User: The target is a DUF2187 domain-containing protein from Sporosarcina, possibly just one domain of it, and the binder is a nanobody.

Target: MKELIRLAFPRKDRPISDFVASRYVDEVISFNRNQHEVSGTIHKILENSVIVKISEADAEQIGAASNMTVVAHKNYTVE

Starting nanobody: QVQLVESGGGLVQPGRSLRLSCAASGYTISLFRRAWYRQAPGKQRELVASIRGSGKTDYADSVKGRFTISRDNGKNTVYLQMNSLKPEDTAVYYCNVNRSKYWGQGTQVTVSS

Predicted starting complex, target first:
Amino acid sequence: MKELIRLAFPRKDRPISDFVASRYVDEVISFNRNQHEVSGTIHKILENSVIVKISEADAEQIGAASNMTVVAHKNYTVE
Amino acid sequence: QVQLVESGGGLVQPGRSLRLSCAASGYTISLFRRAWYRQAPGKQRELVASIRGSGKTDYADSVKGRFTISRDNGKNTVYLQMNSLKPEDTAVYYCNVNRSKYWGQGTQVTVSS
């Protein structure tokens, strides 16, 4: 069963693939942007990134045009 | 399957120190928020300290300056160094990974004369 694929370690690309496969909409993640660590919720999962919903205050702080921003899978961690 | 094993709890006198450890198996925790919570009898479980995948830490006001959360990603382990312990620190301490998803069984810390 695919769910039993562990998040550890037999090859470098496998941990990233298993990590991404386990992500879900509304999951809380954090990322660093413009020297601020920001938390947000996953709005949509794409092949190479997530679209993340962040607060209006955080969007203003990081200079984002909206409360939706794109974060590559290698650039966030899970809350 | 994922297992979190806490150790390092005990009975100590006020002013002393303890170091809690939480070792994870079956799951690599480096990309996930790790936290220590505590629960005293008759009280709600409360956040004590957290460390994000980035290494950013956060602390409850009641423990700032006395407690330090740290990690060793190579050992898949998170620690809580507890200095200057007070009777109000008496509680069961729980390791938590991935917000509320994975919990240890808890380790008792008792601070009493």

Where is the site?

Model: It includes the target's helical Phe19, strand residue Glu37 and the C-terminal stretch ending in Thr77, Val78 and Glu79. Numbering is sequential along each chain, not by an antibody scheme. All structures and outcomes here are computed rather than measured. Each variant is compared with the reference, the best design so far.

User: What about tryptophan in place of the binder's Phe32, which packs against the target's Phe19 and Val78?

Model: Predicted affinity is much lower, and no reliable pose emerges. The larger ring may not fit between those hydrophobic residues.

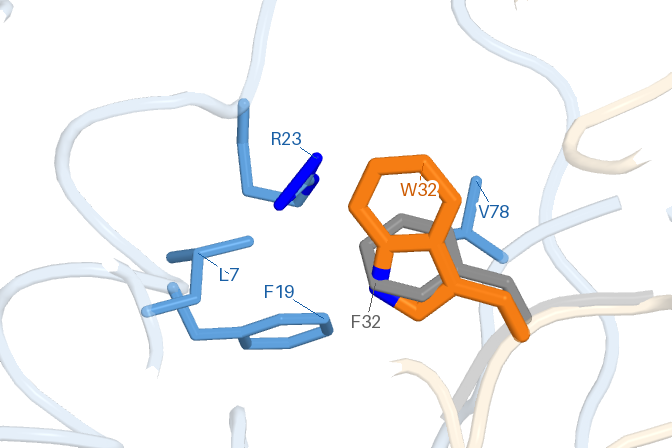
Tryptophan in place of Phe32, overlaid on the reference pose near Phe19 and Val78, with the old side chain gray, the new one orange and target residues blue. Each close-up shows one of several predicted models, with close polar atoms joined by dashes; the text follows the consensus of the predictions, so the two can differ.

User: And serine in place of Gly53, which grazes the target's Thr77?

Model: This is predicted to be strongly deleterious. The binding mode becomes uncertain, and the contacts don't explain why.

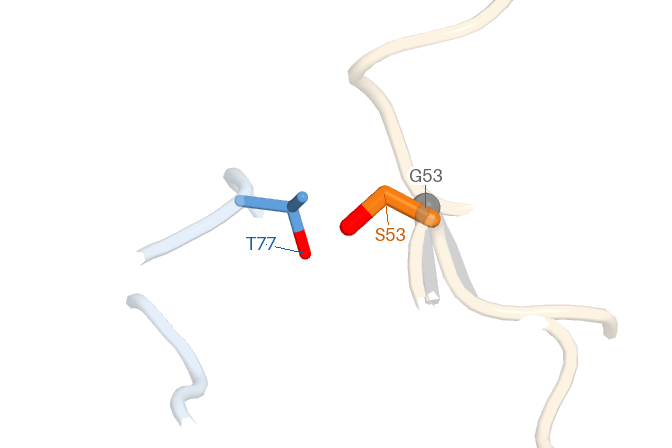
Serine in place of Gly53, overlaid on the reference pose beside target Thr77.

User: The binder's Leu31 rests on the target's Phe19 and makes a backbone hydrogen bond with Val78. What does aspartate in its place do?

Model: Predicted affinity is far lower, with no convincing pose. A carboxylate is probably a poor partner for the nonpolar ring.

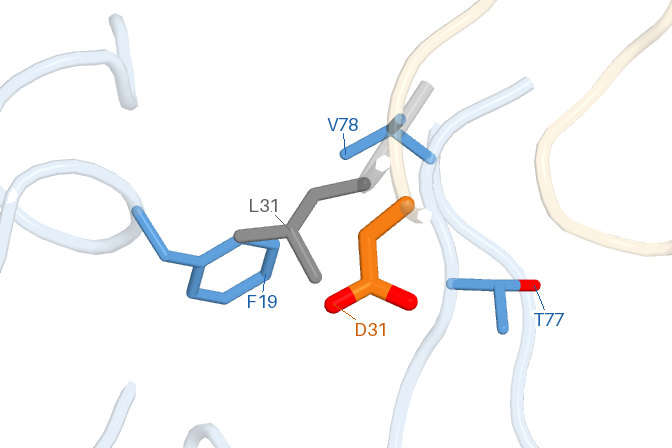
Aspartate in place of Leu31, with target Phe19, Thr77 and Val78.

User: Take arginine in place of Phe32, threonine in place of Arg52 and serine in place of Gly53 together. Besides the contacts at 32 and 53, Arg52 forms salt bridges with the target's Glu37 and Glu79 and hydrogen-bonds to Ser39.

Model: The combination is predicted to be highly deleterious and cannot be placed confidently. Ser53 is already costly alone, so the other mutations' shares are unclear.

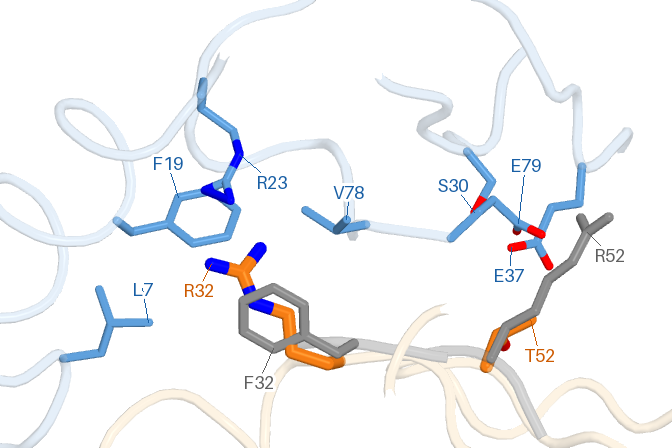
Arginine in place of Phe32 and threonine in place of Arg52, overlaid on the reference pose near target Phe19, Glu37, Val78 and Glu79.

User: What of glutamate in place of Leu31, the binder residue against Phe19?

Model: Predicted affinity is much lower and the pose unresolved. Extra length doesn't help, suggesting that negative charge is the problem.

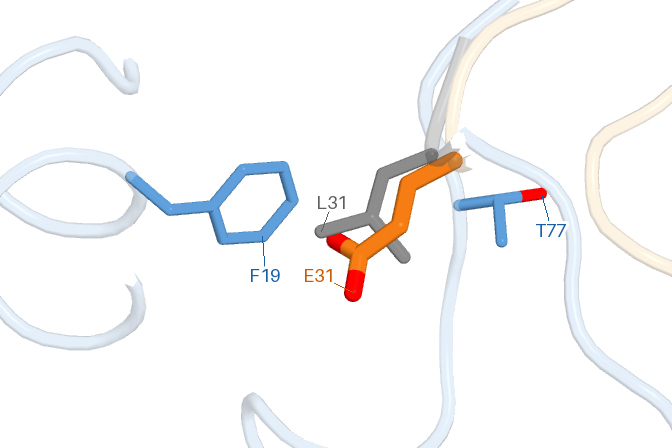
Glutamate in place of Leu31, overlaid on the reference pose near target Phe19 and Thr77.

User: Consider threonine in place of Arg52, valine in place of Ser54 and serine in place of Arg99. Arg52 pairs with both target glutamates, Ser54 hydrogen-bonds to Glu37, and Arg99 touches Val28 and Glu79, bonding to the latter's backbone.

Model: Together they are predicted to be strongly deleterious, leaving no dependable pose. Removing two positive charges and a hydroxyl near acidic residues could explain it, though no single mutation can be blamed.

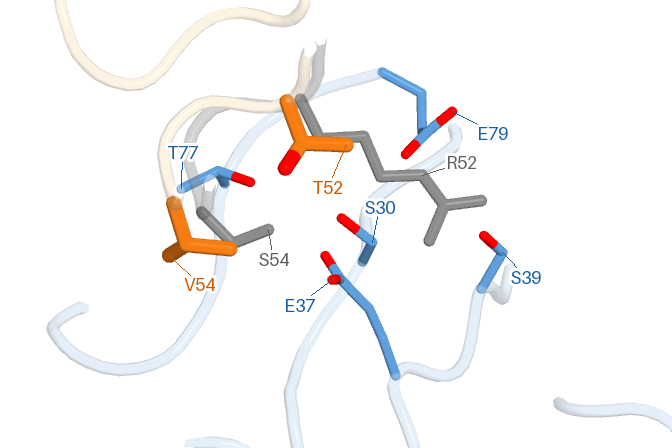
Threonine in place of Arg52 and valine in place of Ser54, overlaid on the reference pose near target Glu37, Ser39 and Glu79.

User: How about lysine in place of Arg33, which lies against the target's Glu79 and shares a backbone hydrogen bond with Val78?

Model: Predicted affinity is far lower, without a clear binding mode. The charge is retained, so arginine's reach or flat guanidinium group may matter.

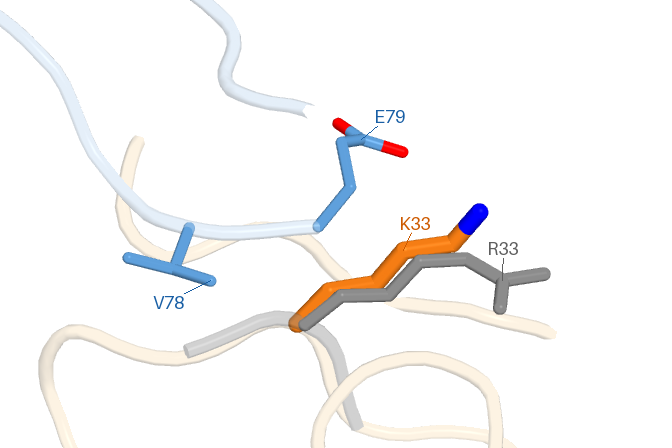
Lysine in place of Arg33, overlaid on the reference pose by target Val78 and Glu79.

User: And leucine in place of Phe32, the ring against the target's Phe19 and Val78?

Model: It is predicted to be very deleterious, and no trustworthy pose results. With tryptophan also disfavored, this spot seems to need phenylalanine's shape as well as its hydrophobicity.

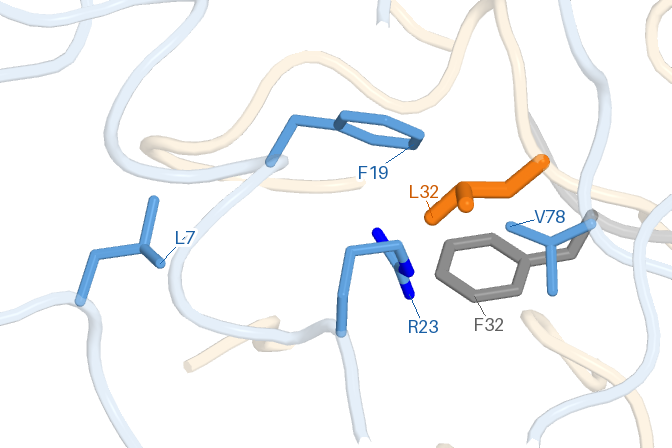
Leucine in place of Phe32, with target Leu7, Phe19, Arg23 and Val78.

User: What about arginine in place of Lys56, which leans on the target's Glu37?

Model: Predicted affinity is higher, and this variant becomes the reference. Arg56 makes the same contact. Its broader charged group may suit the glutamate, but no new bond accounts for the gain.

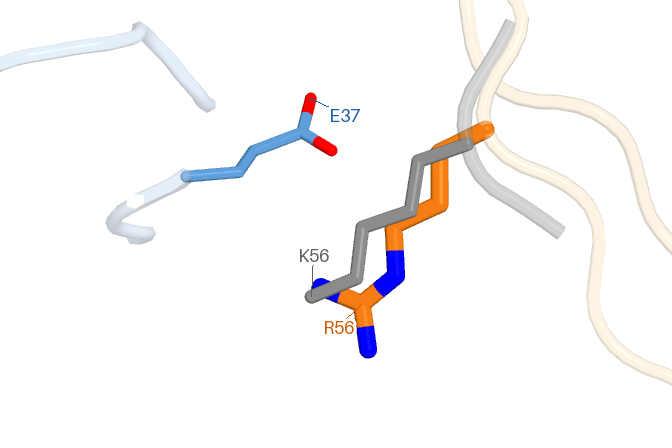
Arginine in place of Lys56, beside target Glu37.

User: And valine in place of Ile29, which has no persistent target contact?

Model: That is predicted to be neutral, so the reference stays. Val29 also makes no lasting contact, and Arg99 loses its touch on the target's Val28 at little apparent cost.

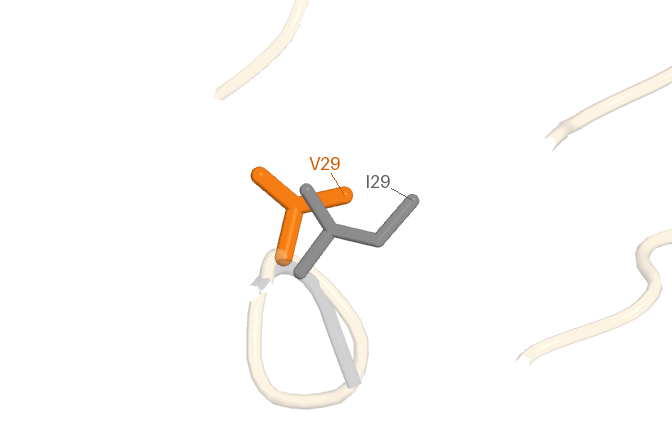
Valine in place of Ile29, with no target residue close enough to draw.

User: Suppose we combine serine in place of Thr28, valine in place of Ile29 and histidine in place of Leu31. Only Leu31 steadily touches the target, at Phe19 and Val78.

Model: The set is predicted to be beneficial, and all three carry forward. His31 keeps both contacts and adds the target's Lys74, while Ser28 and Val29 make no steady contact. Arg33 gains a salt bridge to Glu79, Arg52 and Gly53 engage Thr77, and Arg99 leaves Val28. Histidine's polar ring may suit a spot between Phe19 and Lys74, but no variant isolates it.

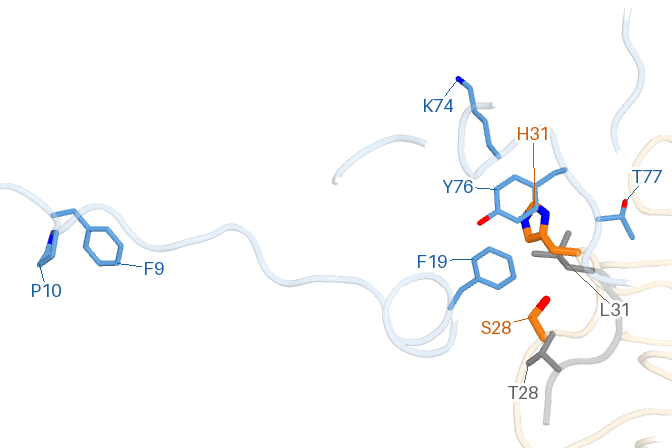
Histidine in place of Leu31 and serine in place of Thr28, with target Phe19, Lys74, Tyr76 and Thr77.

User: What does threonine in place of Ser54, the hydrogen-bond partner of the target's Glu37, do?

Model: Predicted affinity is lower. Thr54 loses that bond and only brushes Thr77, while Arg52 stops packing against Glu37. The added methyl may misdirect the hydroxyl.

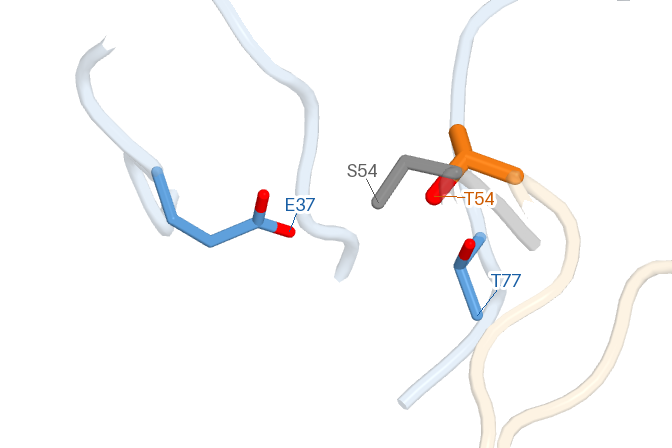
Threonine in place of Ser54, with target Glu37 and Thr77.

User: Arg99 now meets the target's Glu79 through packing, a salt bridge and a backbone hydrogen bond. What about proline in its place?

Model: Proline is predicted to be severely deleterious. It scarcely reaches Glu79, probably because it has neither a positive charge nor a backbone NH.

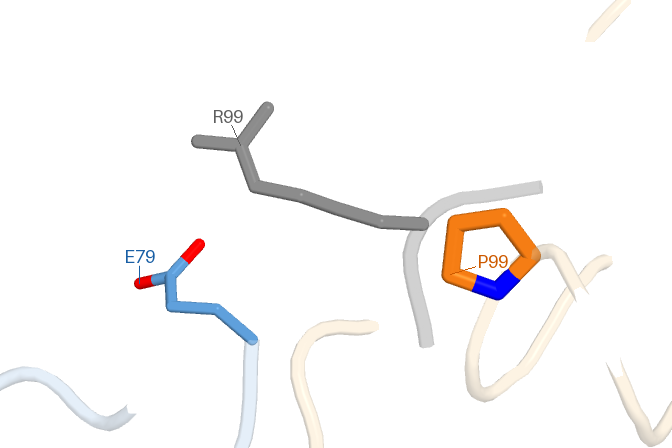
Proline in place of Arg99, beside target Glu79.

User: Take leucine in place of Phe32, alanine in place of Asn98 and lysine in place of Arg99. Phe32 covers the target's Phe19 and Val78, Asn98 skims Val78 and Glu79, and Arg99 holds Glu79.

Model: Predicted affinity is much lower. Leu32 loses Val78, Ala98 remains peripheral, and Lys99 keeps only the backbone bond, although the binder's Tyr27 picks up the target's Asp18. Leu32's earlier result makes it a likely contributor, but the effects can't be separated.

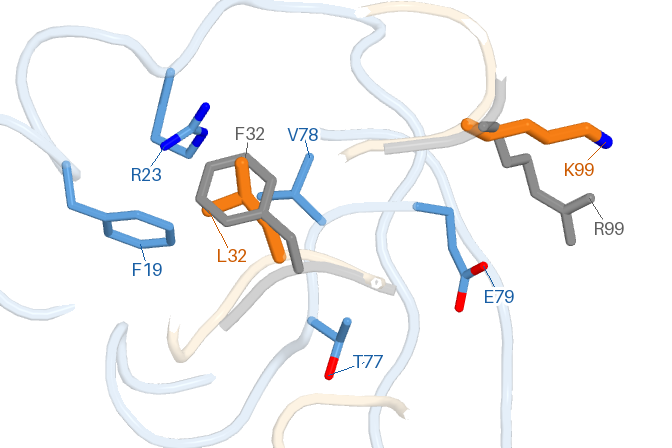
Leucine in place of Phe32 and lysine in place of Arg99, with target Phe19, Val78 and Glu79.

User: And histidine in place of Arg52, which now packs against the target's Glu37, Thr77 and Glu79, with a salt bridge to the last?

Model: This mutation is predicted to be deleterious. His52 hydrogen-bonds to all three and to Ser30, and the binder's Tyr27 reaches Asp18. However, both position 52 and Arg33 lose their salt bridges to Glu79, and the new contacts apparently don't compensate.

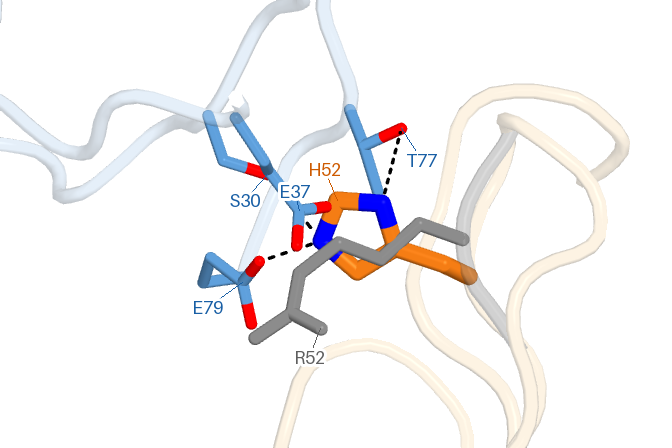
Histidine in place of Arg52, with target Ser30, Glu37, Thr77 and Glu79.

User: What of leucine in place of Gly53, whose backbone now hydrogen-bonds to the target's Thr77?

Model: Predicted affinity is higher, making this the reference. Leu53 keeps the bond and packs against the target's Asn75 and Tyr76, probably burying more surface. Serine's earlier result is therefore unlikely to reflect bulk alone, though it arose in a different background.

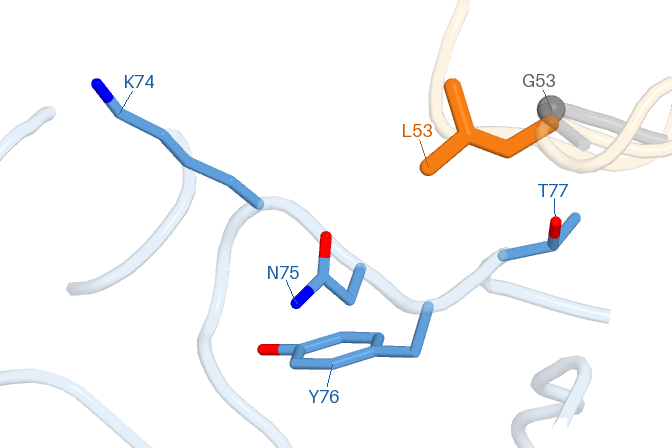
Leucine in place of Gly53, with target Lys74, Asn75, Tyr76 and Thr77.

User: And glycine in place of Arg99, which packs against the target's Glu79 and bonds to its backbone?

Model: Predicted affinity is far lower, with no settled pose. Glycine retains a backbone NH, so the missing side chain or added flexibility is the likelier cause.

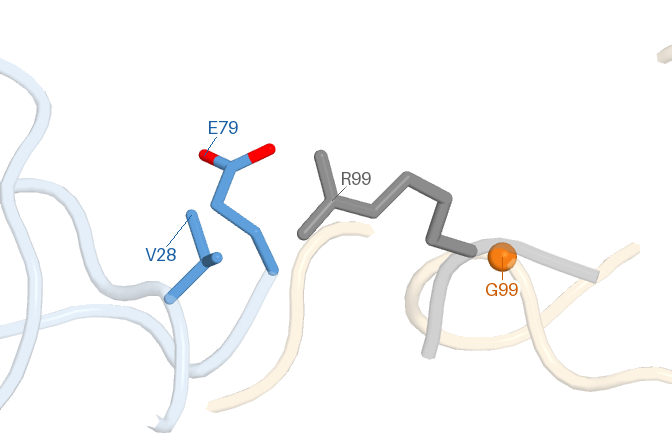
Glycine in place of Arg99, overlaid on the reference pose near target Val28 and Glu79.

User: Which design comes out best?

Model: The one carrying Ser28, Val29, His31, Leu53 and Arg56. Its predicted affinity is much higher than the starting nanobody's, and its interface is modelled with moderate confidence.

Final nanobody: QVQLVESGGGLVQPGRSLRLSCAASGYSVSHFRRAWYRQAPGKQRELVASIRLSGRTDYADSVKGRFTISRDNGKNTVYLQMNSLKPEDTAVYYCNVNRSKYWGQGTQVTVSS

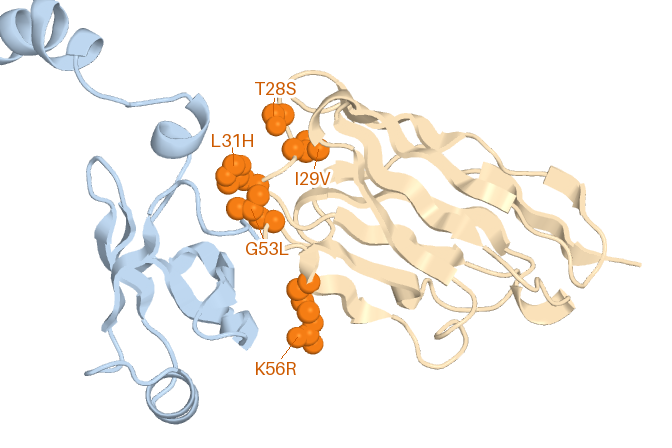
The final complex, with the target pale blue, the binder pale orange and side chains that differ from the start as orange spheres.

User: So what does this target want from a binder?

Model: The predictions favor backbone hydrogen bonds to its C-terminal stretch, from binder positions 31 and 33 to Val78, 53 to Thr77 and 99 to Glu79. Around these, they favor phenylalanine at 32 against Phe19 and Val78, leucine at 53 against Asn75 and Tyr76, and probably histidine at 31 between Phe19 and Lys74. The acidic residues call for arginine, at 33, 52 and 99 for Glu79 and at 56 for Glu37, plus a small hydroxyl at 54.

They disfavor acids at 31, resizing Phe32, serine at 53, threonine at 54, and replacing the arginines around Glu79, even with lysine at 33.